# Mutating a minibinder against a DUF5082 domain-containing protein

The target is a DUF5082 domain-containing protein from Eubacteriales.

Target sequence: MSNHDRMEYLRDKIDEYRGYISELEEVCAFVRDMQSEIRNDHEEPIRSFDITSAGSWEGNLEKEAEDYRNEILCGIAAGQSLASDFISDVRNIIETLHEKIEDYESELSSLEAAQDDSGY

Starting binder sequence: RKKALFYVAFAVHVYFKLNSDGDIDEDEIVEEAVEKAKEFFGDDIDEEEVKEVARDLIKLIKDIIEDLKEP

The predicted pose of the binder on its target:
């Protein structure tokens, strides 16, 4: 592969990886927005709901409602933890993409310097 | 569309954790994403949209990870 072909490949890869970073950051932003929506629209209302005002029966029904609420909240917490783990894994991929871009930019600079030495 | 992405993120995370050897059935993971989306957002979700988003995200991340393994 000629230096010109290698340099064009490196430029294309840098652009491609920058595009990947932009897409992955958008995905993380969507997931974080959804975590906030679930917390604000589902978890907090469920947690703060006064079961005694919703129920007309004594003890047993109130306890069954409390147990059901706790099961829902536990499921939400597990889902939120997995979403946070996904975001962490994607951020690690983004970091690796940045490192690759730095490596490609360094090689591109070296090839540009070698080309200048031979150009005259 | 954003609501579906929360459970697609879960399914994709499971896919990459379990598919380090390349043996995991993508369709099973996509169906799990649909089931979780229904659980949180109700049965009136567009199941085919969730599946399509899940497959697109899996392909994107898989392609990126494979590209990163190149020398």
């Amino acid at each position: 592969m000629s230096n010109h072909d290698r340099m064009e490949y490196l430029r294309d890869k840098i652009d491609e990886y920058r595009g990947y970073i932009s897409e992955l950051e958008e995905v993380c932003a969507f997931v974080r927005d959804m975590q906030s929506e679930i917390r604000n629209d589902h978890e907090e209302p469920i947690r703060s709901f006064d079961i005694t005002s919703a129920g007309s029966w004594e003890g047993n029904l109130e306890k069954e409602a409390e147990d059901y609420r706790n099961e829902i909240l536990c499921g939400i917490a597990a889902g939120q933890s997995l979403a946070s783990d996904f975001i962490s894994d994607v951020r690690n991929i983004i970091e690796t993409l940045h490192e690759k871009i730095e490596d490609y930019e360094s090689e591109l600079s070296s090839l540009e310097a070698a080309q200048d030495d031979s150009g005259y | 569309r954003k609501k579906a992405l929360f459970y697609v993120a879960f399914a994709v995370h499971v896919y990459f954790k379990l598919n380090s050897d390349g043996d995991i059935d993508e369709d099973e993971i996509v169906e799990e994403a649909v089931e979780k989306a229904k659980e949180f957002f109700g049965d009136d979700i567009d199941e085919e949209e969730v599946k399509e988003v899940a497959r697109d995200l899996i392909k994107l991340i898989k392609d990126i990870i494979e590209d990163l393994k190149e020398p």

All structures and changes in binding described here are computational predictions rather than measurements.

## Phe10 to Ile, Asp67 to Glu, Glu70 to Asp

The modelled interface is essentially unchanged, so the starting design remains the baseline. In the binder's first helix, Ile10 keeps the contact with target Leu82 and adds Gly79. In the third helix, Glu67 preserves the salt bridge to target Lys13 and still hydrogen-bonds to Tyr17. Binder residue 70 goes from grazing the target to making no steady contact.

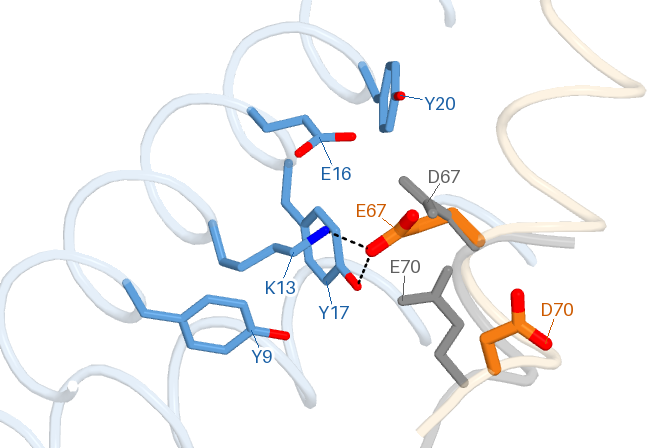
Asp67 to Glu and Glu70 to Asp near target Tyr9, Lys13 and Tyr17, with old side chains gray, new ones orange and target residues blue. Only one of the repeated predictions is pictured each time, with dashes for its possible hydrogen bonds; a bond that most other predictions lack is treated as absent in the text.

## His13 to Lys, Phe16 to Leu

The modelled interface holds level, and neither mutation is kept. Binder His13 rests against target Asp85 and Phe86 and hydrogen-bonds to Asp89. Lysine turns that bond into a salt bridge, perhaps an even trade given the cost of ordering a flexible side chain. Binder residue 16 makes no steady contact in either form.

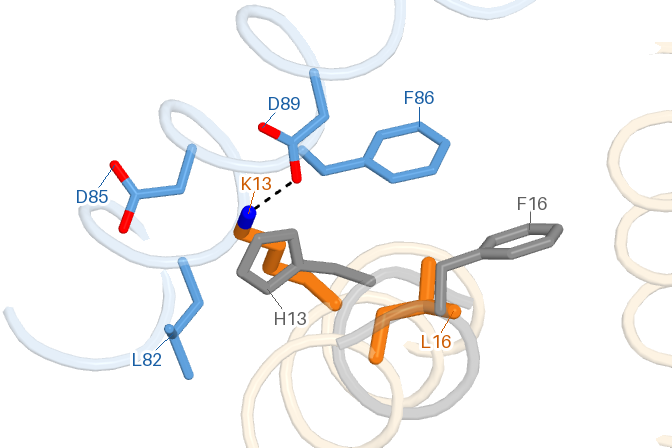
His13 to Lys and Phe16 to Leu, with target Asp85, Phe86 and Asp89.

## Ala9 to Leu, Phe10 to Trp, Leu68 to Glu

This variant's modelled interface deteriorates sharply, and it is discarded. With no reliable bound pose, we can only reason from the baseline. Binder Ala9 and Phe10 meet target Phe86 and Leu82, where larger residues may not fit. Binder Leu68 lies against target Tyr17, Thr96, Leu97 and Lys100, where a carboxylate could be partly buried.

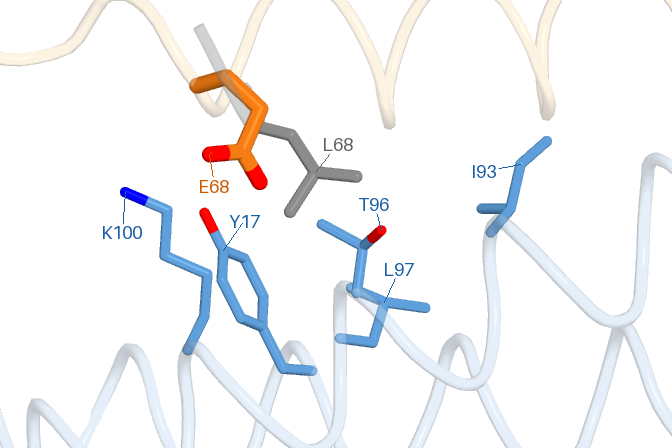
Leu68 to Glu, overlaid on the earlier pose, near target Tyr17, Thr96, Leu97 and Lys100.

## Phe10 to Gln, Asp67 to Glu, Pro71 to Asn

Here the modelled interface improves, and the variant becomes the baseline. Gln10 retains phenylalanine's packing on target Leu82 while hydrogen-bonding to the backbone of Gly79. At the binder's C terminus, where proline made no steady contact, Asn71 bonds to target Tyr9 and, through backbone, to Lys100. Glu67 behaves as in the first variant, which brought no gain, so the new hydrogen bonds are the likelier explanation.

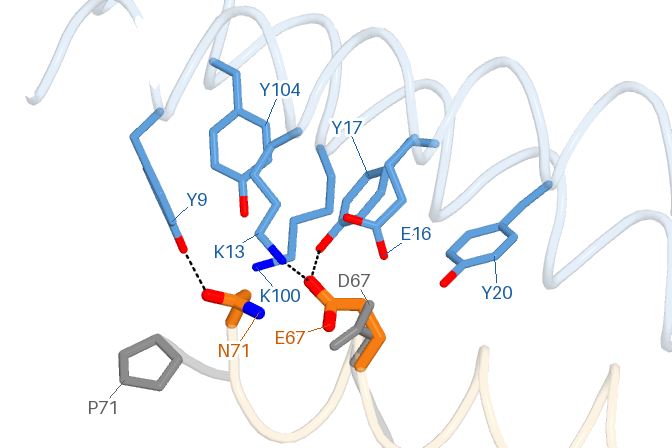
Asp67 to Glu and Pro71 to Asn, with target Tyr9, Lys13, Tyr17 and Lys100.

## Ile64 to Leu, Glu67 to Tyr, Asn71 to Tyr

The modelled interface deteriorates badly, and the baseline stands. No pose is trustworthy, but the tyrosines remove the charge paired with target Lys13 and the amide near Tyr9. Even leucine may fit differently from binder Ile64 against target Tyr20, Leu24 and Leu97.

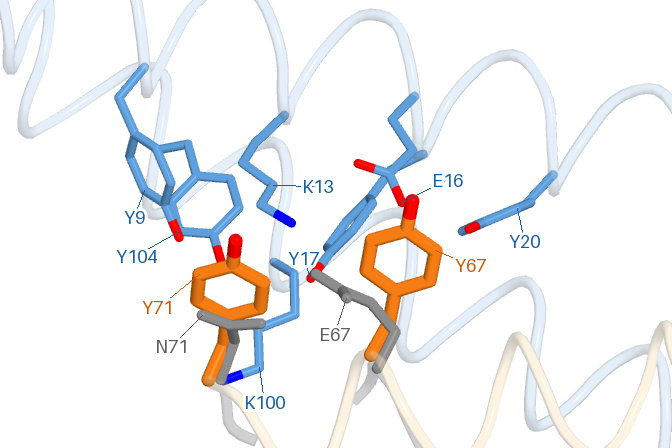
Glu67 to Tyr and Asn71 to Tyr, overlaid on the earlier pose, near target Tyr9, Lys13 and Tyr17.

## Arg1 to Leu, Glu67 to Leu

A large deterioration of the modelled interface rules this pair out. The binder cannot be placed with confidence. Its Arg1 has no steady contact in the baseline, so suspicion falls on Leu67, which can neither pair with target Lys13 nor hydrogen-bond to Tyr17 through its side chain.

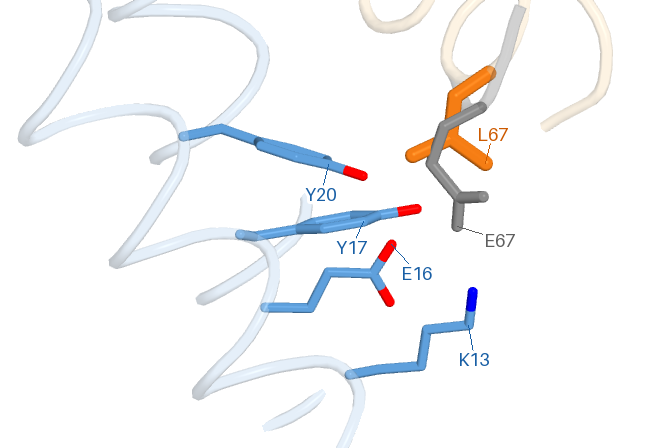
Glu67 to Leu beside target Lys13, Glu16, Tyr17 and Tyr20.

## Phe6 to Tyr, Lys17 to Gln, Lys62 to Arg

The modelled interface improves, and all three mutations carry forward. Binder Tyr6 keeps the ring's packing against target Met34, Gln35, Ile38 and Ala83, and adds hydrogen bonds to Gln80 and the backbone at Gly79 and Gln80. A greasy pocket with polar partners at its edge suits tyrosine. This probably explains the gain, since binder residues 17 and 62 lack steady contacts before and after, though binder Lys2 also picks up a salt bridge to target Glu37.

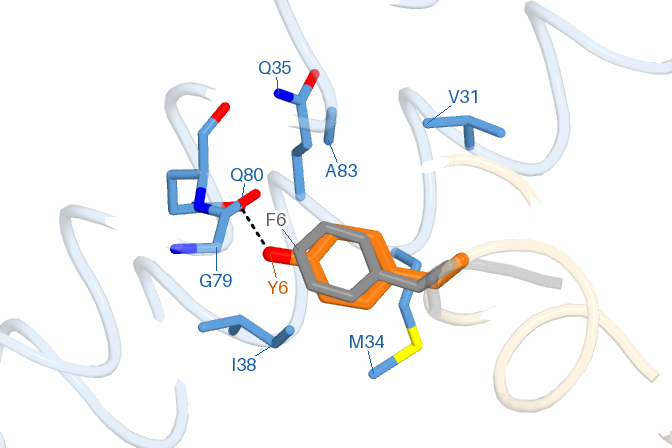
Phe6 to Tyr among target Met34, Gln35, Ile38, Gly79, Gln80 and Ala83.

## Lys3 to Leu, Ile64 to Lys

With these mutations the modelled interface deteriorates severely, and both are dropped. There is no dependable pose. Leucine could plausibly replace binder Lys3 against target Met34, but Lys64 would push a charge into the hydrophobic patch of target Tyr20, Leu24 and Leu97, making it the stronger suspect.

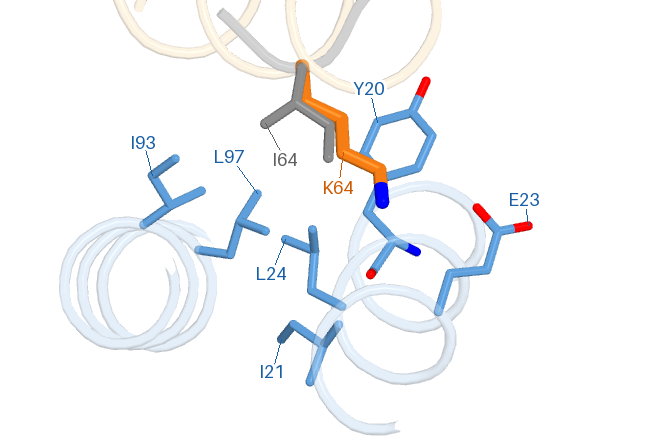
Ile64 to Lys near target Tyr20, Leu24 and Leu97.

## Glu67 to Gln, Leu68 to Phe

The modelled interface deteriorates, leaving the baseline in place. Gln67 hydrogen-bonds to target Lys13 and Glu16 and relieves the like-charge approach to Glu16, but gives up the salt bridge and the Tyr17 hydrogen bond. Phe68 extends leucine's packing to target Ile93, while binder Asn71 loses its hydrogen bonds. The extra packing apparently does not repay the polar losses.

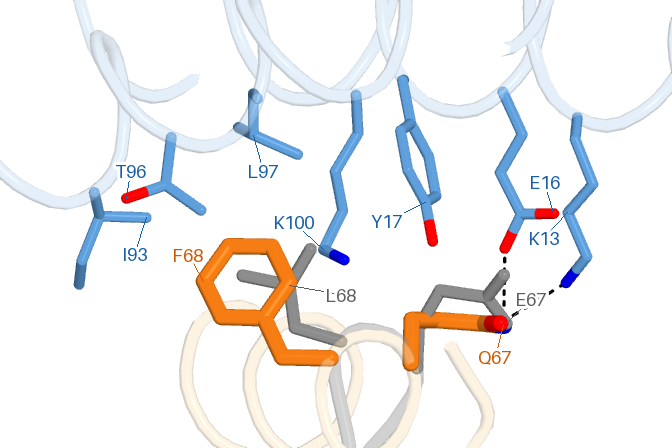
Glu67 to Gln and Leu68 to Phe, with target Lys13, Glu16, Tyr17, Ile93 and Leu97.

## Leu5 to Met, Phe16 to Leu

This pair improves the modelled interface and sets a new baseline. Met5 stays on target Val27 and Phe30 but loses Val31, and Leu16 has no steady contact. Elsewhere, binder Arg1 reaches target Phe30, and binder Asp63 and Glu67 settle against target Tyr20. Flexible methionine may allow better seating, but the mutated residues' own contacts do not explain the gain.

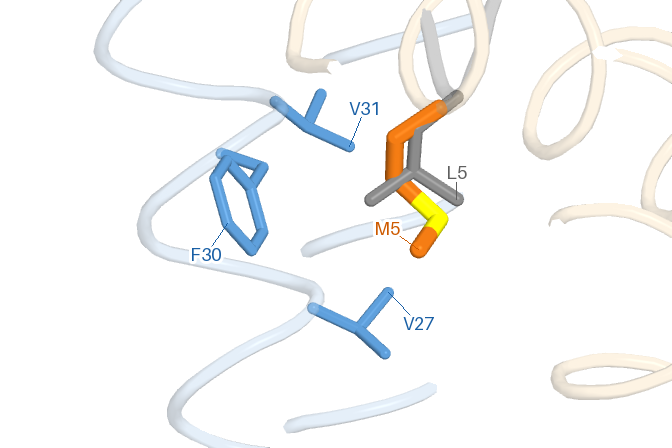
Leu5 to Met against target Val27, Phe30 and Val31.

## Lys3 to Glu, Val14 to Ala, Glu39 to Gly

The modelled interface deteriorates, and the variant is set aside. Glu3 still touches target Met34 but brings a negative charge close to Glu37. Ala14 loses valine's contact with target Leu82. Gly39, away from the target, may loosen the binder's second helix. Any of these could contribute.

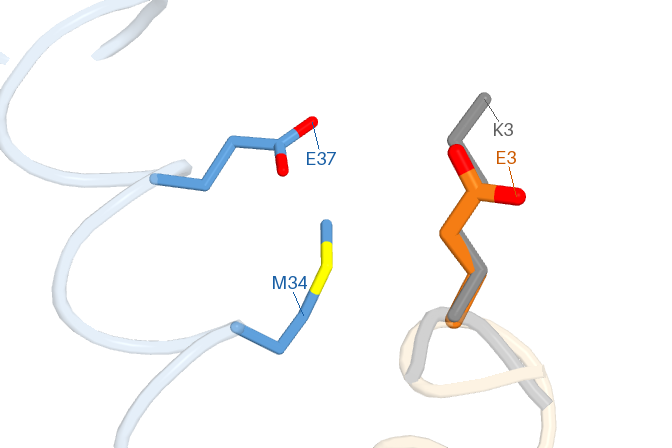
Lys3 to Glu beside target Met34 and Glu37.

## His13 to Lys, Asp44 to Gly

Little changes in the modelled interface, so the baseline stays. Lys13 again replaces a hydrogen bond to target Asp89 with a salt bridge, to no net benefit. Binder residue 44 sits in a loop without steady target contact.

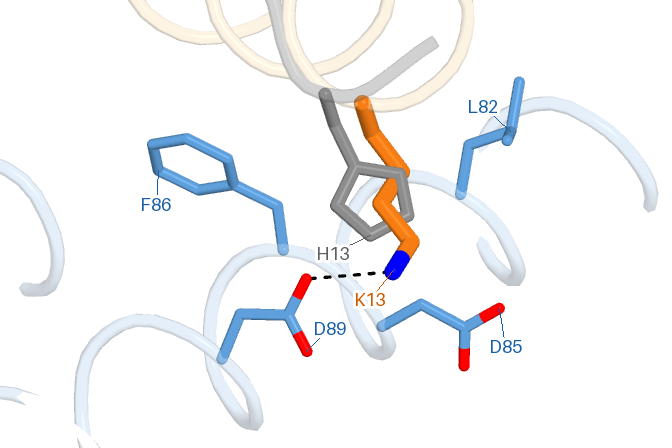
His13 to Lys near target Asp85, Phe86 and Asp89.

## Ala4 to Leu, His13 to Lys, Asn19 to Ala

This time the modelled interface deteriorates, and nothing is kept. Lys13 makes the same salt bridge as in two neutral variants, which points toward Leu4 or Ala19. Neither steadily touches the target, so any effect is presumably indirect: binder Arg1 loses target Phe30, and binder Lys2 loses target Asp33 and Met34.

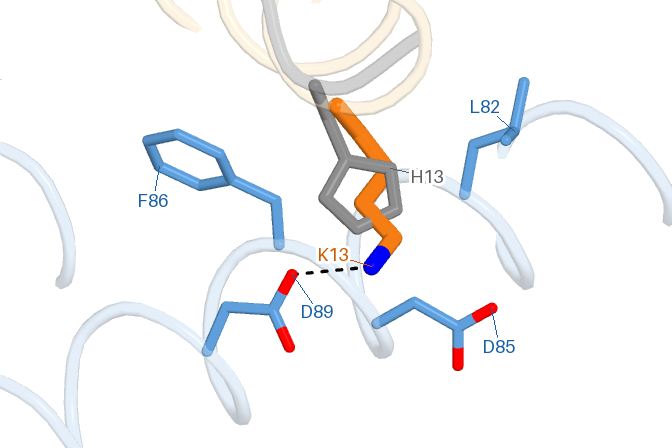
His13 to Lys with target Leu82, Asp85, Phe86 and Asp89.

## Leu60 to Trp, Leu68 to Ile, Asn71 to Gly

The modelled interface deteriorates greatly, and the baseline is retained. Trp60 leaves target Tyr20 for Val27, and Ile68 trades target Lys100 for Leu97. Gly71 makes backbone hydrogen bonds with target Lys100 and Tyr104 but loses Tyr9. Contacts at the binder's N terminus also disappear, suggesting a shift of the whole binder.

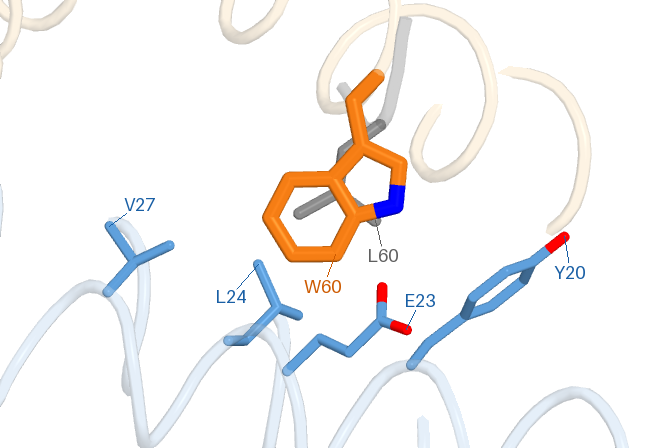
Leu60 to Trp near target Tyr20, Glu23, Leu24 and Val27.

## Met5 to Leu, Tyr6 to Gly, Asn71 to Pro

Under these mutations the modelled interface deteriorates steeply, and none survives. Gly6 merely brushes target Met34, forfeiting tyrosine's packing and hydrogen bonds, which is probably the main cost. Leu5 touches only target Phe30, and Pro71 abandons target Tyr9 and Lys100.

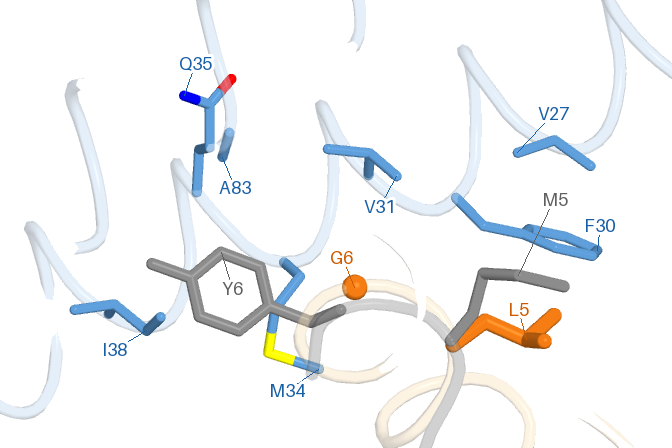
Tyr6 to Gly and Met5 to Leu, with target Val27, Phe30, Met34 and Ile38.

## Ala9 to Ile, Asp63 to Ile, Glu67 to His

The modelled interface deteriorates drastically, and the variant is rejected. It has no credible pose. Ile9 may crowd target Phe86, Ile63 changes a contact with target Tyr20, and His67 removes the acid facing target Lys13. Their effects cannot be separated.

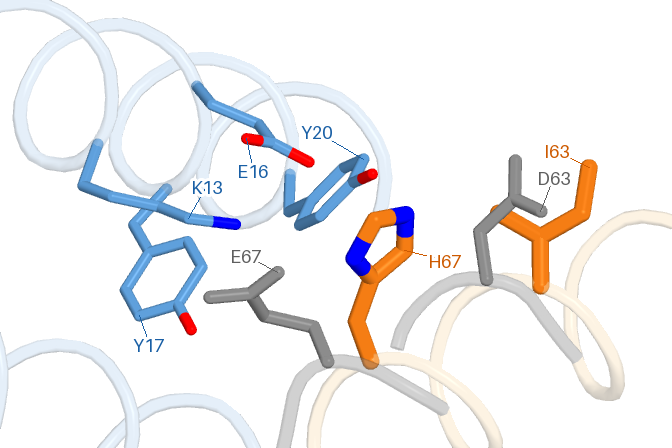
Glu67 to His and Asp63 to Ile near target Lys13, Tyr17 and Tyr20.

## The final design

The best design is the baseline established by Leu5 to Met and Phe16 to Leu. It also carries Tyr6, Gln10, Gln17, Arg62, Glu67 and Asn71, and its modelled interface is greatly improved over the start.

Final sequence: RKKAMYYVAQAVHVYLQLNSDGDIDEDEIVEEAVEKAKEFFGDDIDEEEVKEVARDLIKLIRDIIEELKEN

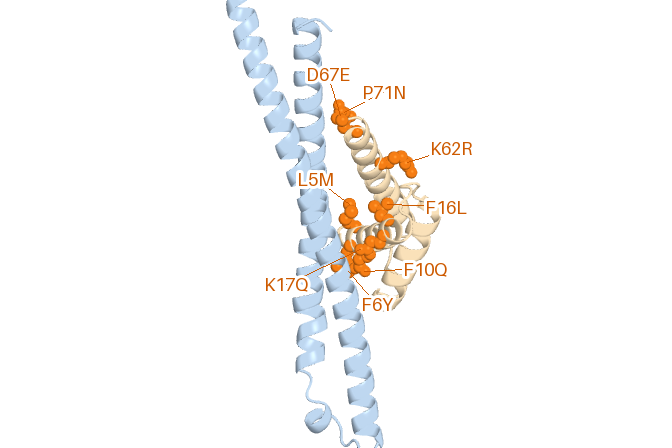
The final complex, with the target pale blue, the binder pale orange and changed side chains as orange spheres.

## What this target wants

On the binder's first helix, the predictions favor side chains that both pack and hydrogen-bond: Tyr6 between target Met34 and Gln80, and Gln10 at target Gly79 and Leu82. They also favor hydrophobic residues at 5 and 14 and a small Ala9 against target Phe86. Histidine or lysine serves at 13, facing target Asp89.

On the third helix, they favor aliphatic Leu60, Ile64 and Leu68 along target Tyr20, Leu24 and Thr96, an acid at 67 for target Lys13, and a terminal Asn71 for target Tyr9 and Lys100.

The predictions disfavor variants that empty position 6, enlarge 9, 60 or 68, charge 64 or 68, place an acid at 3, or remove the acid at 67. Because every variant combines mutations, each of these preferences remains an inference.